Working Through a Binder Interface on a Bacterial Phosphoribosyltransferase, Step by Step

The target is hypoxanthine phosphoribosyltransferase from Bacteria, an enzyme that salvages purine bases. The site poses a mixed chemical problem. A short strand offers backbone groups for pairing, greasy side chains lie along it and on a neighbouring helix, and charged and polar groups are scattered among them. A binder has to cover the greasy parts without leaving the polar ones unsatisfied. The binder here is a minibinder of 67 residues. All structures and outcomes below are computed predictions; none has been measured in an experiment.

Target sequence: MKYGEEHHLKVLFTREQIQARVAQLGEAITGDYRGAGELILVAVLRGSVYFAVDLSRRLEIPFVLDFMGISSYGGVSASHGIVRITKDLDSNIAHKNVLLLEDIVDTGLTLNYLRRNLQTRNPASLRICTFLDMPARRIVNIPVDYCGFTLPDLYVVGYGLDHHERYRNLEVVAALK

Starting binder sequence: GVRAWFDGEPLEADLSDPDDRERLREMLERAVAANPDGEGPFFYKAETPEEDAEVIEIAEEVIAEAQ

Here is the predicted structure of the unmutated complex.
Amino acid sequence: MKYGEEHHLKVLFTREQIQARVAQLGEAITGDYRGAGELILVAVLRGSVYFAVDLSRRLEIPFVLDFMGISSYGGVSASHGIVRITKDLDSNIAHKNVLLLEDIVDTGLTLNYLRRNLQTRNPASLRICTFLDMPARRIVNIPVDYCGFTLPDLYVVGYGLDHHERYRNLEVVAALK
Amino acid sequence: GVRAWFDGEPLEADLSDPDDRERLREMLERAVAANPDGEGPFFYKAETPEEDAEVIEIAEEVIAEAQ
Repeated sequence: MKYGEEHHLKVLFTREQIQARVAQLGEAITGDYRGAGELILVAVLRGSVYFAVDLSRRLEIPFVLDFMGISSYGGVSASHGIVRITKDLDSNIAHKNVLLLEDIVDTGLTLNYLRRNLQTRNPASLRICTFLDMPARRIVNIPVDYCGFTLPDLYVVGYGLDHHERYRNLEVVAALK
Repeated sequence: GVRAWFDGEPLEADLSDPDDRERLREMLERAVAANPDGEGPFFYKAETPEEDAEVIEIAEEVIAEAQ
């Protein structure tokens, strides 16, 4: 129990709101992919883990759950574009439907780099599902096919999103004050 | 080994082989030159920390030379 621990946190989305939205997304994805062939969910470590687990439990179609980890060389800039893969897929995605799962899209840089890499592996389709979208911070326009919630420019934690590895396990999304 | 990708082109490189090291460097040079235009980022996966460090050293040299 975390009585009093949230003095500097403002809850934006409750557990109930999050679970209801995740159920809606699961229903939409189930409907869109039913009968479309093999589906691979690719969750981007580490922030998307909580979202990916909950969303996957709402899918009523077969799928493979896989993970990818990436990091930027000394930080990502428009002039460098060097991306290290720290954990690559175990799955062969050629000619399969891929749904990329993210916790949040803000600048779009990381997601764009990952999308371009996965496209070189010849999937049958590649779509993006993000739990949170923060378009005010956008640098690179990236198509988002499924979106949980849209936020203004705020620093948020919870449900996989962390601040120095704190708050990641909260059942809510909260703004840091 | 090191696996790398740029602009749809894969490369598998043994960095102890000077020809492979030069091929990786050349791919990095193309990626750095094209990067502000969003031509596709350079991706790599190294099998060992030593290989990872060597890729970083080559990349830093290429970036410094491009400035």

On the target, the strand is I82, V83 and R84, flanked by loop residues such as G81, I85 and D88. The nearby helices supply Y113, R116 and N117. The binder's third strand, F42 to K45, pairs with the target strand, while W5 on its first strand and D52 and I56 on its second helix reach the surroundings. Each step changes the working design, the best predicted so far. Try to answer each question before reading on.

1. Does F42L leave binding unchanged? F42 sits on the binder's third strand, where its backbone pairs with the target's G81 and V83 and its ring packs against I82.
Prediction: Yes, roughly unchanged, so the working design keeps F42. L42 holds both backbone hydrogen bonds but loses the steady packing on I82. Nearby, the binder's N35 now hydrogen-bonds to the backbone of G81 and S79, which may offset the loss.

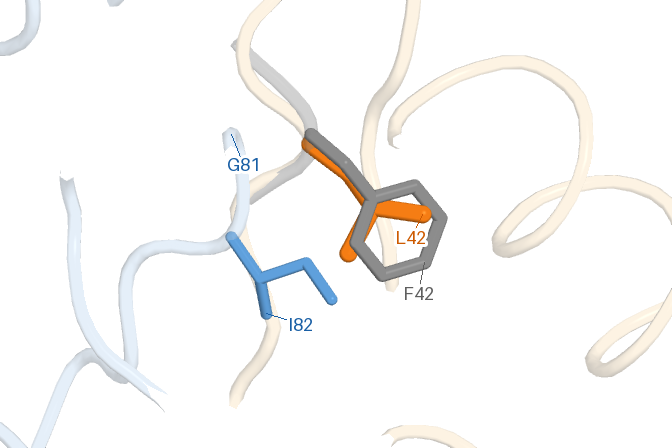
F42L on the binder, old side chain gray and new one orange, with the target's G81 and I82 in blue. Only one of the repeated predictions is pictured each time, with dashes for its possible hydrogen bonds; the description keeps to bonds found in a majority of the models.

2. Is Y44E a mutation I'd regret ordering, binding-wise? Y44, also on the third strand, packs its ring on the target's I82, V83 and R84, and its backbone bonds to V83 and I85.
Prediction: Probably; binding gets far worse, and Y44 stays. The model no longer settles on a confident placement for the binder, so there are no new contacts to read. A likely reason is that a small, charged side chain cannot replace an aromatic ring against I82 and V83.

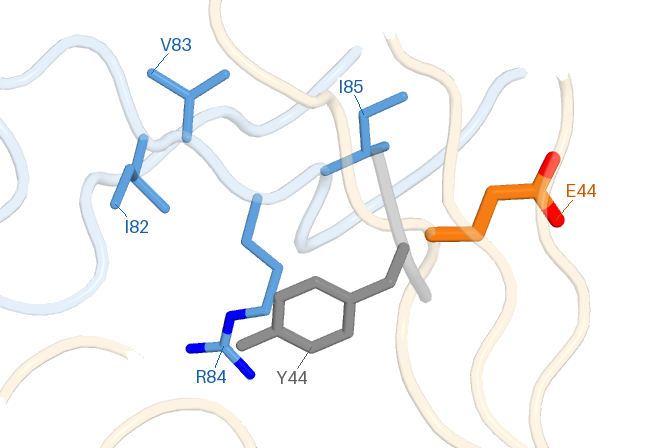
Y44E on the binder, with the target's I82, V83, R84 and I85.

3. Would you be able to tell me whether F43M damages the interface between this binder and the target? F43 is the third-strand residue that packs on the target's V83, I85, Y113 and N117.
Prediction: No, it likely benefits binding, and M43 joins the working design. M43 touches the same four residues. Elsewhere, the binder's D7 gains a salt bridge with R116 while R3 loses one with D88. Methionine is greasy and flexible, which may suit this pocket, but the contacts alone do not explain the gain.

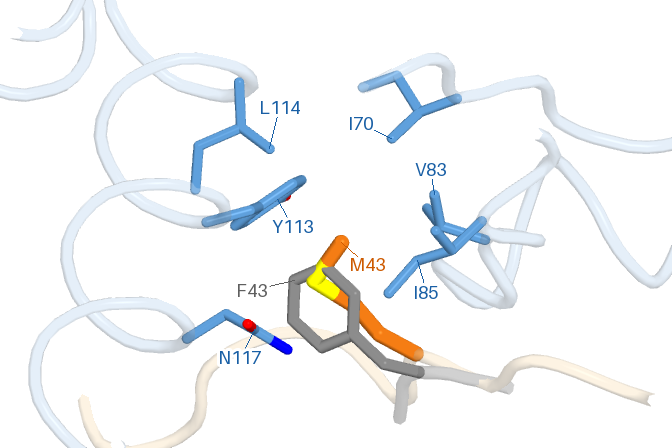
F43M on the binder, with the target's I70, V83, I85, Y113, L114 and N117.

4. Does the pair P41Y and M43V leave binding unchanged? P41, in the loop before the third strand, packs on the target's G81 and Y113. M43 packs on V83, I85, Y113 and N117.
Prediction: No, binding goes down, and neither mutation is kept. Y41 forms a backbone hydrogen bond with G81 and packs on R116, but V43 reaches only I85 and N117. Valine's smaller size probably costs greasy contact, though the pair does not show which mutation matters more.

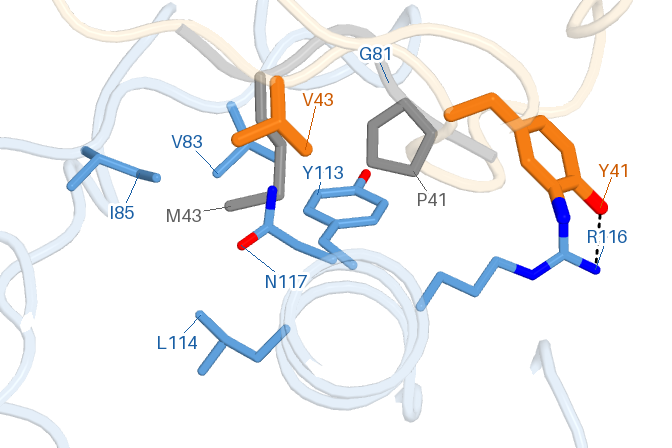
P41Y and M43V on the binder, with the target's G81, V83, I85, Y113, L114, R116 and N117.

5. Would I regret ordering F42H together with K45V? F42 pairs with the target's G81 and V83 and packs on I82. K45, at the end of the same strand, packs on I85, T86 and D88.
Prediction: Probably; binding gets worse, and the working design stands. H42 keeps its backbone bonds and touches both G81 and I82, but V45 holds only I85. The shorter valine may simply not reach T86 and D88. The binder's L28 also loses I82, while R3 gains a salt bridge with D88 that does not rescue the predicted result.

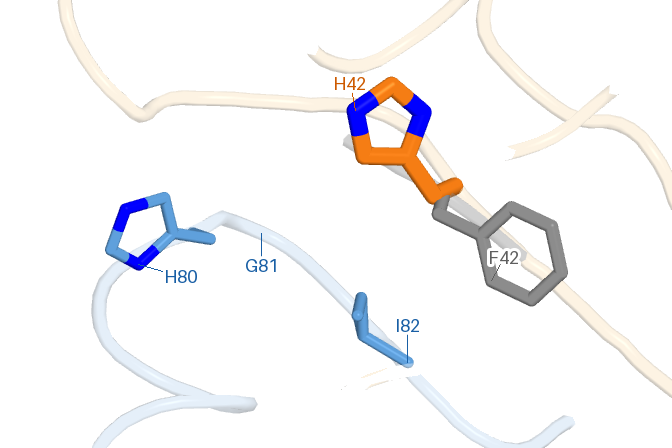
F42H on the binder, with the target's H80, G81 and I82.

6. Can you tell me whether I56R damages the interface? I56 lies on the binder's second helix and, in the current working design, makes no lasting contact with the target.
Prediction: No, binding likely holds at about the same level, and I56 stays. R56 brings a positive charge close to the target's R84, which should be unfavourable. R3 gains a salt bridge with D88, while D7 loses its own with R116 and P41 leaves G81. With little contact at 56 to begin with, there was probably little to lose.

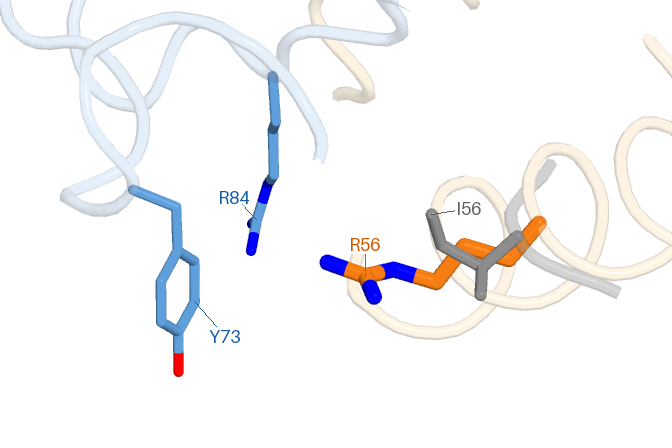
I56R on the binder, with the target's Y73 and R84.

7. Does F42H, this time with K45R, leave binding unchanged? The starting contacts are those of step 5: F42 on the target's G81, V83 and I82, and K45 on I85, T86 and D88.
Prediction: No, binding goes down, and by a large margin, so both mutations are dropped. H42 keeps only one of its two backbone partners, V83, and R45 packs on I85 alone. D7 also loses its salt bridge with R116. Keeping a positive charge at 45 evidently does not preserve the contact with D88 in this model, and the weaker strand pairing may add to the loss.

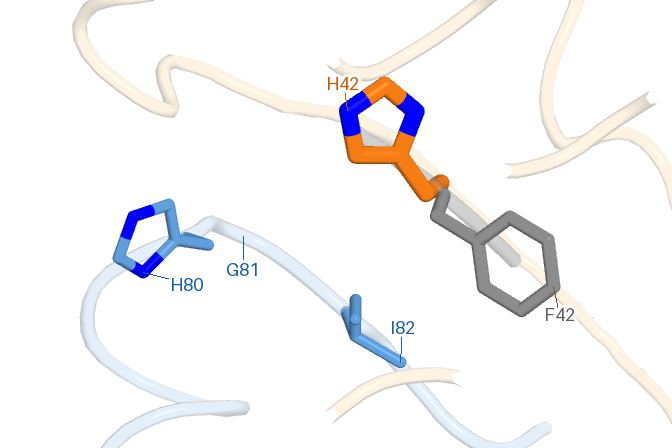
F42H on the binder, with the target's H80, G81 and I82.

8. Is Y44I one to regret, binding-wise? Y44 still packs on the target's I82, V83 and R84, with backbone bonds to V83 and I85.
Prediction: Probably; binding gets far worse, and Y44 remains. I44 keeps both backbone bonds, yet its side chain now packs only on Y73. Isoleucine is greasy, so the likely shortfall is the size and aromatic character of the lost ring.

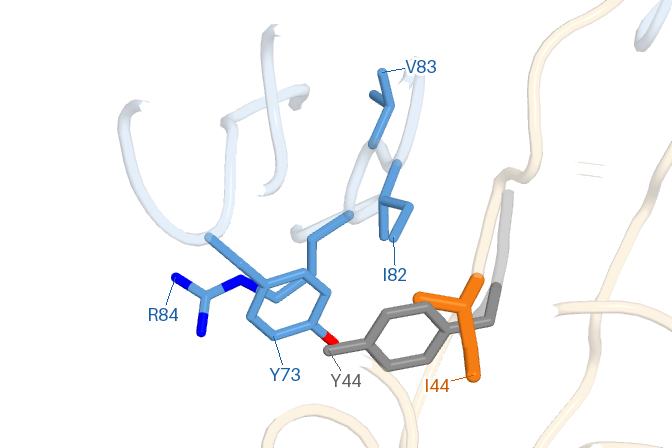
Y44I on the binder, with the target's Y73, I82, V83 and R84.

9. Would you be able to say whether G40T and K45Y together damage the interface? G40, in the loop, only grazes the target's R116. K45 packs on I85, T86 and D88.
Prediction: No, they likely benefit binding, and both enter the working design. T40 has no lasting contact, while Y45 packs on I85 and D88. R3 gains a salt bridge with D88, but D7 loses the one with R116. A broad aromatic ring against I85 may help, although the pair cannot show which mutation earns the gain.

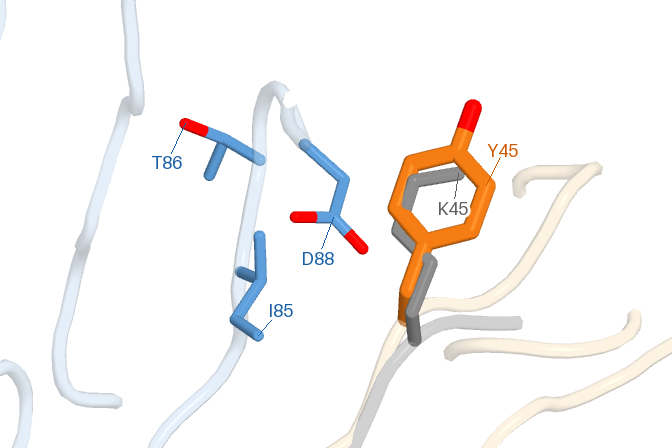
K45Y on the binder, with the target's I85, T86 and D88.

10. Does G38V with Y44E leave binding unchanged? G38, in the loop, lies lightly against the target's H80, G81 and Y113. Y44 packs on I82, V83 and R84 and pairs with V83 and I85.
Prediction: No, binding goes down sharply, and both are discarded. V38 finds the target's L109, and E44 keeps its backbone bonds but loses all its side-chain packing. As in step 2, the missing aromatic ring is the likeliest cause, though here it has company.

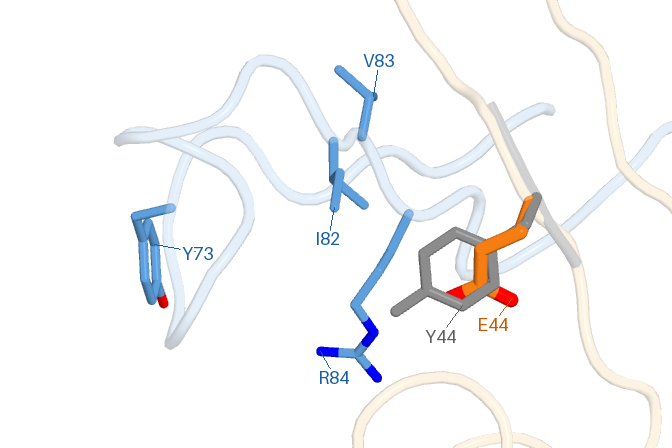
Y44E on the binder, with the target's Y73, I82, V83 and R84.

11. Would F42Y plus I56V be a regrettable order? F42 has its usual backbone bonds to the target's G81 and V83 and its packing on I82. I56 now packs on Y73.
Prediction: Probably; binding gets worse, and the working design is unchanged. Y42 reproduces every contact of F42, while V56 loses Y73. The added hydroxyl may sit less comfortably beside I82, but the contacts do not settle the cause.

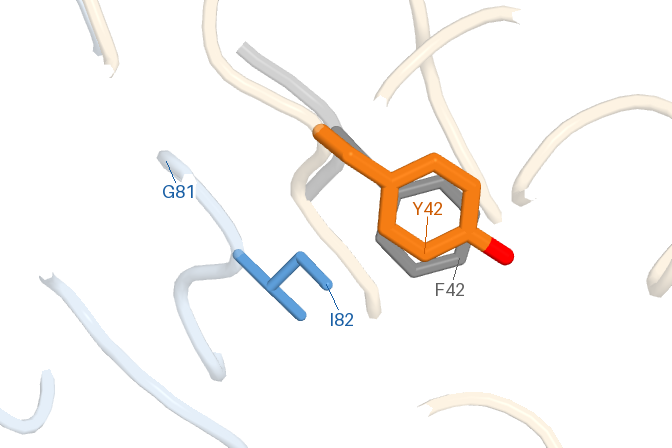
F42Y on the binder, with the target's G81 and I82.

12. Can you tell whether D52M and I56V damage the interface? D52, on the second helix, forms a salt bridge with the target's R84, packs on it and hydrogen-bonds to Y73. I56 packs on Y73.
Prediction: No, binding likely holds at about the same level, and the original pair stays. M52 still packs on R84, but the salt bridge and hydrogen bond are gone, and V56 touches nothing consistently. The retained packing on R84 may be enough to compensate.

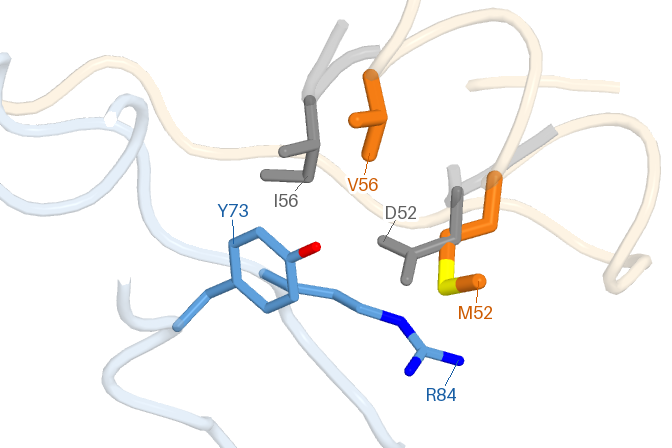
D52M and I56V on the binder, with the target's Y73 and R84.

13. Does W5N leave binding unchanged? W5, on the binder's first strand, packs on the target's I85, N117 and R121.
Prediction: No, binding goes down, and W5 stays. N5 only grazes N117 and T120. A small polar side chain probably cannot cover the surface that the large indole ring did, least of all the greasy I85.

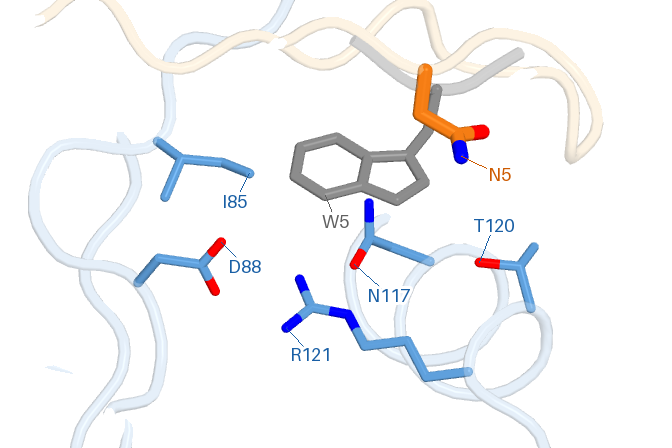
W5N on the binder, with the target's I85, D88, N117, T120 and R121.

14. Is the trio P10V, G38A and E39L something to regret? P10, on the second strand, has no lasting contact. G38 lies lightly against the target's H80, G81 and Y113, and the backbone of E39 hydrogen-bonds to R116.
Prediction: Not at all; binding improves, and all three mutations are carried forward. V10 grazes T120, the backbone of A38 now bonds to Y113, and that of L39 bonds to N112. D52 and I56 both lose contact with Y73. The new loop bonds may help, but the three mutations cannot be separated.

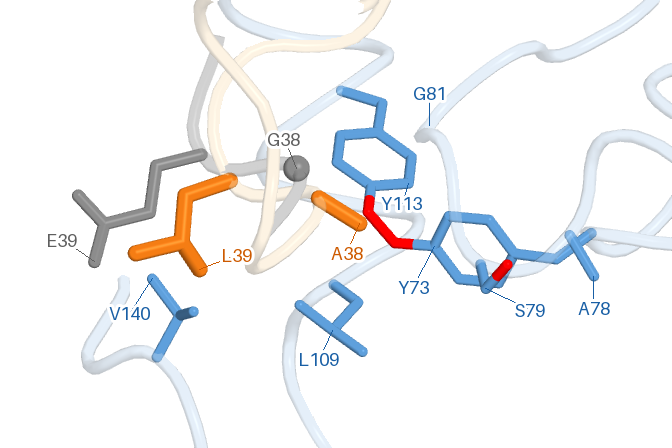
G38A and E39L on the binder, with the target's Y73, A78, S79, G81, L109, Y113 and V140.

15. Would you be able to tell me whether V32Y, T40K and Y44M damage the interface? V32, on the first helix, brushes the target's H80, and T40 brushes R116. Y44 packs on I82, V83 and R84, with backbone bonds to V83 and I85.
Prediction: Yes, binding likely suffers badly, and none of the three is kept. Y32 gains a hydrogen bond to H80 and packs on it, while K40 makes no lasting contact. M44 keeps its backbone bonds but packs on Y73 and R84 only, and L28 loses I82. Losing the aromatic ring at 44 is again a plausible main cause.

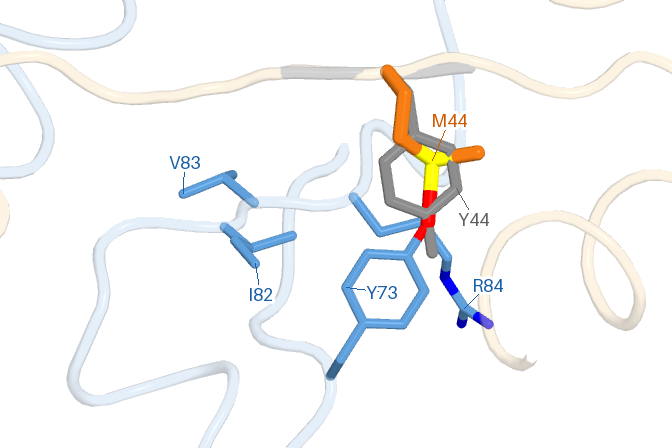
Y44M on the binder, with the target's Y73, I82, V83 and R84.

The best design is therefore the one reached at step 14. It carries P10V, G38A, E39L, G40T, F43M and K45Y, and it is predicted to bind far better than the starting design.

Final binder sequence: GVRAWFDGEVLEADLSDPDDRERLREMLERAVAANPDALTPFMYYAETPEEDAEVIEIAEEVIAEAQ

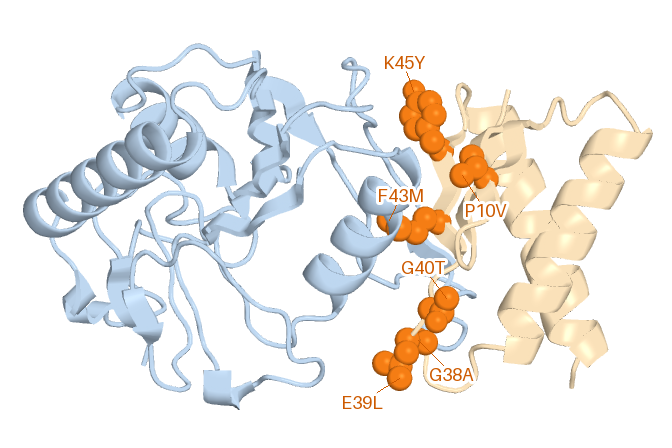
The whole final complex, target pale blue and binder pale orange, with the side chains that differ from the start as orange spheres.

What do the predictions favor against this target? Above all, a strand that pairs with the target's G81, V83 and I85 and also carries the right side chains. Position 44 is the clearest case: it wants tyrosine, packed on I82, V83 and R84. Glutamate, isoleucine and methionine all come out far worse, even where the backbone bonds survive, so pairing alone is not enough.

Position 42 wants a greasy side chain beside I82. Leucine is about as good as phenylalanine, while histidine and tyrosine appear only in losing combinations. Position 43 favors methionine over phenylalanine, and valine looks too short, though it was tried only alongside P41Y. At 45, tyrosine on I85 and D88 belongs to a winning pair, whereas valine and arginine, which kept only I85, belong to losing ones. Position 5 wants a large aromatic such as tryptophan, not a small polar residue.

The loop from 38 to 41 seems to work largely through its backbone and close packing near Y113 and N112. Alanine at 38 and leucine at 39 are favored as part of a set, without proof of what each contributes. The second helix is more forgiving: changes at 52 and 56 can leave predicted binding about level, even when a salt bridge to R84 disappears.

The things to avoid are giving up the ring at 44, shrinking the side chain at 5, and counting on salt bridges at the edge. Those from R3 to D88 and from D7 to R116 come and go without tracking the predicted outcome, and the final interface relies on neither.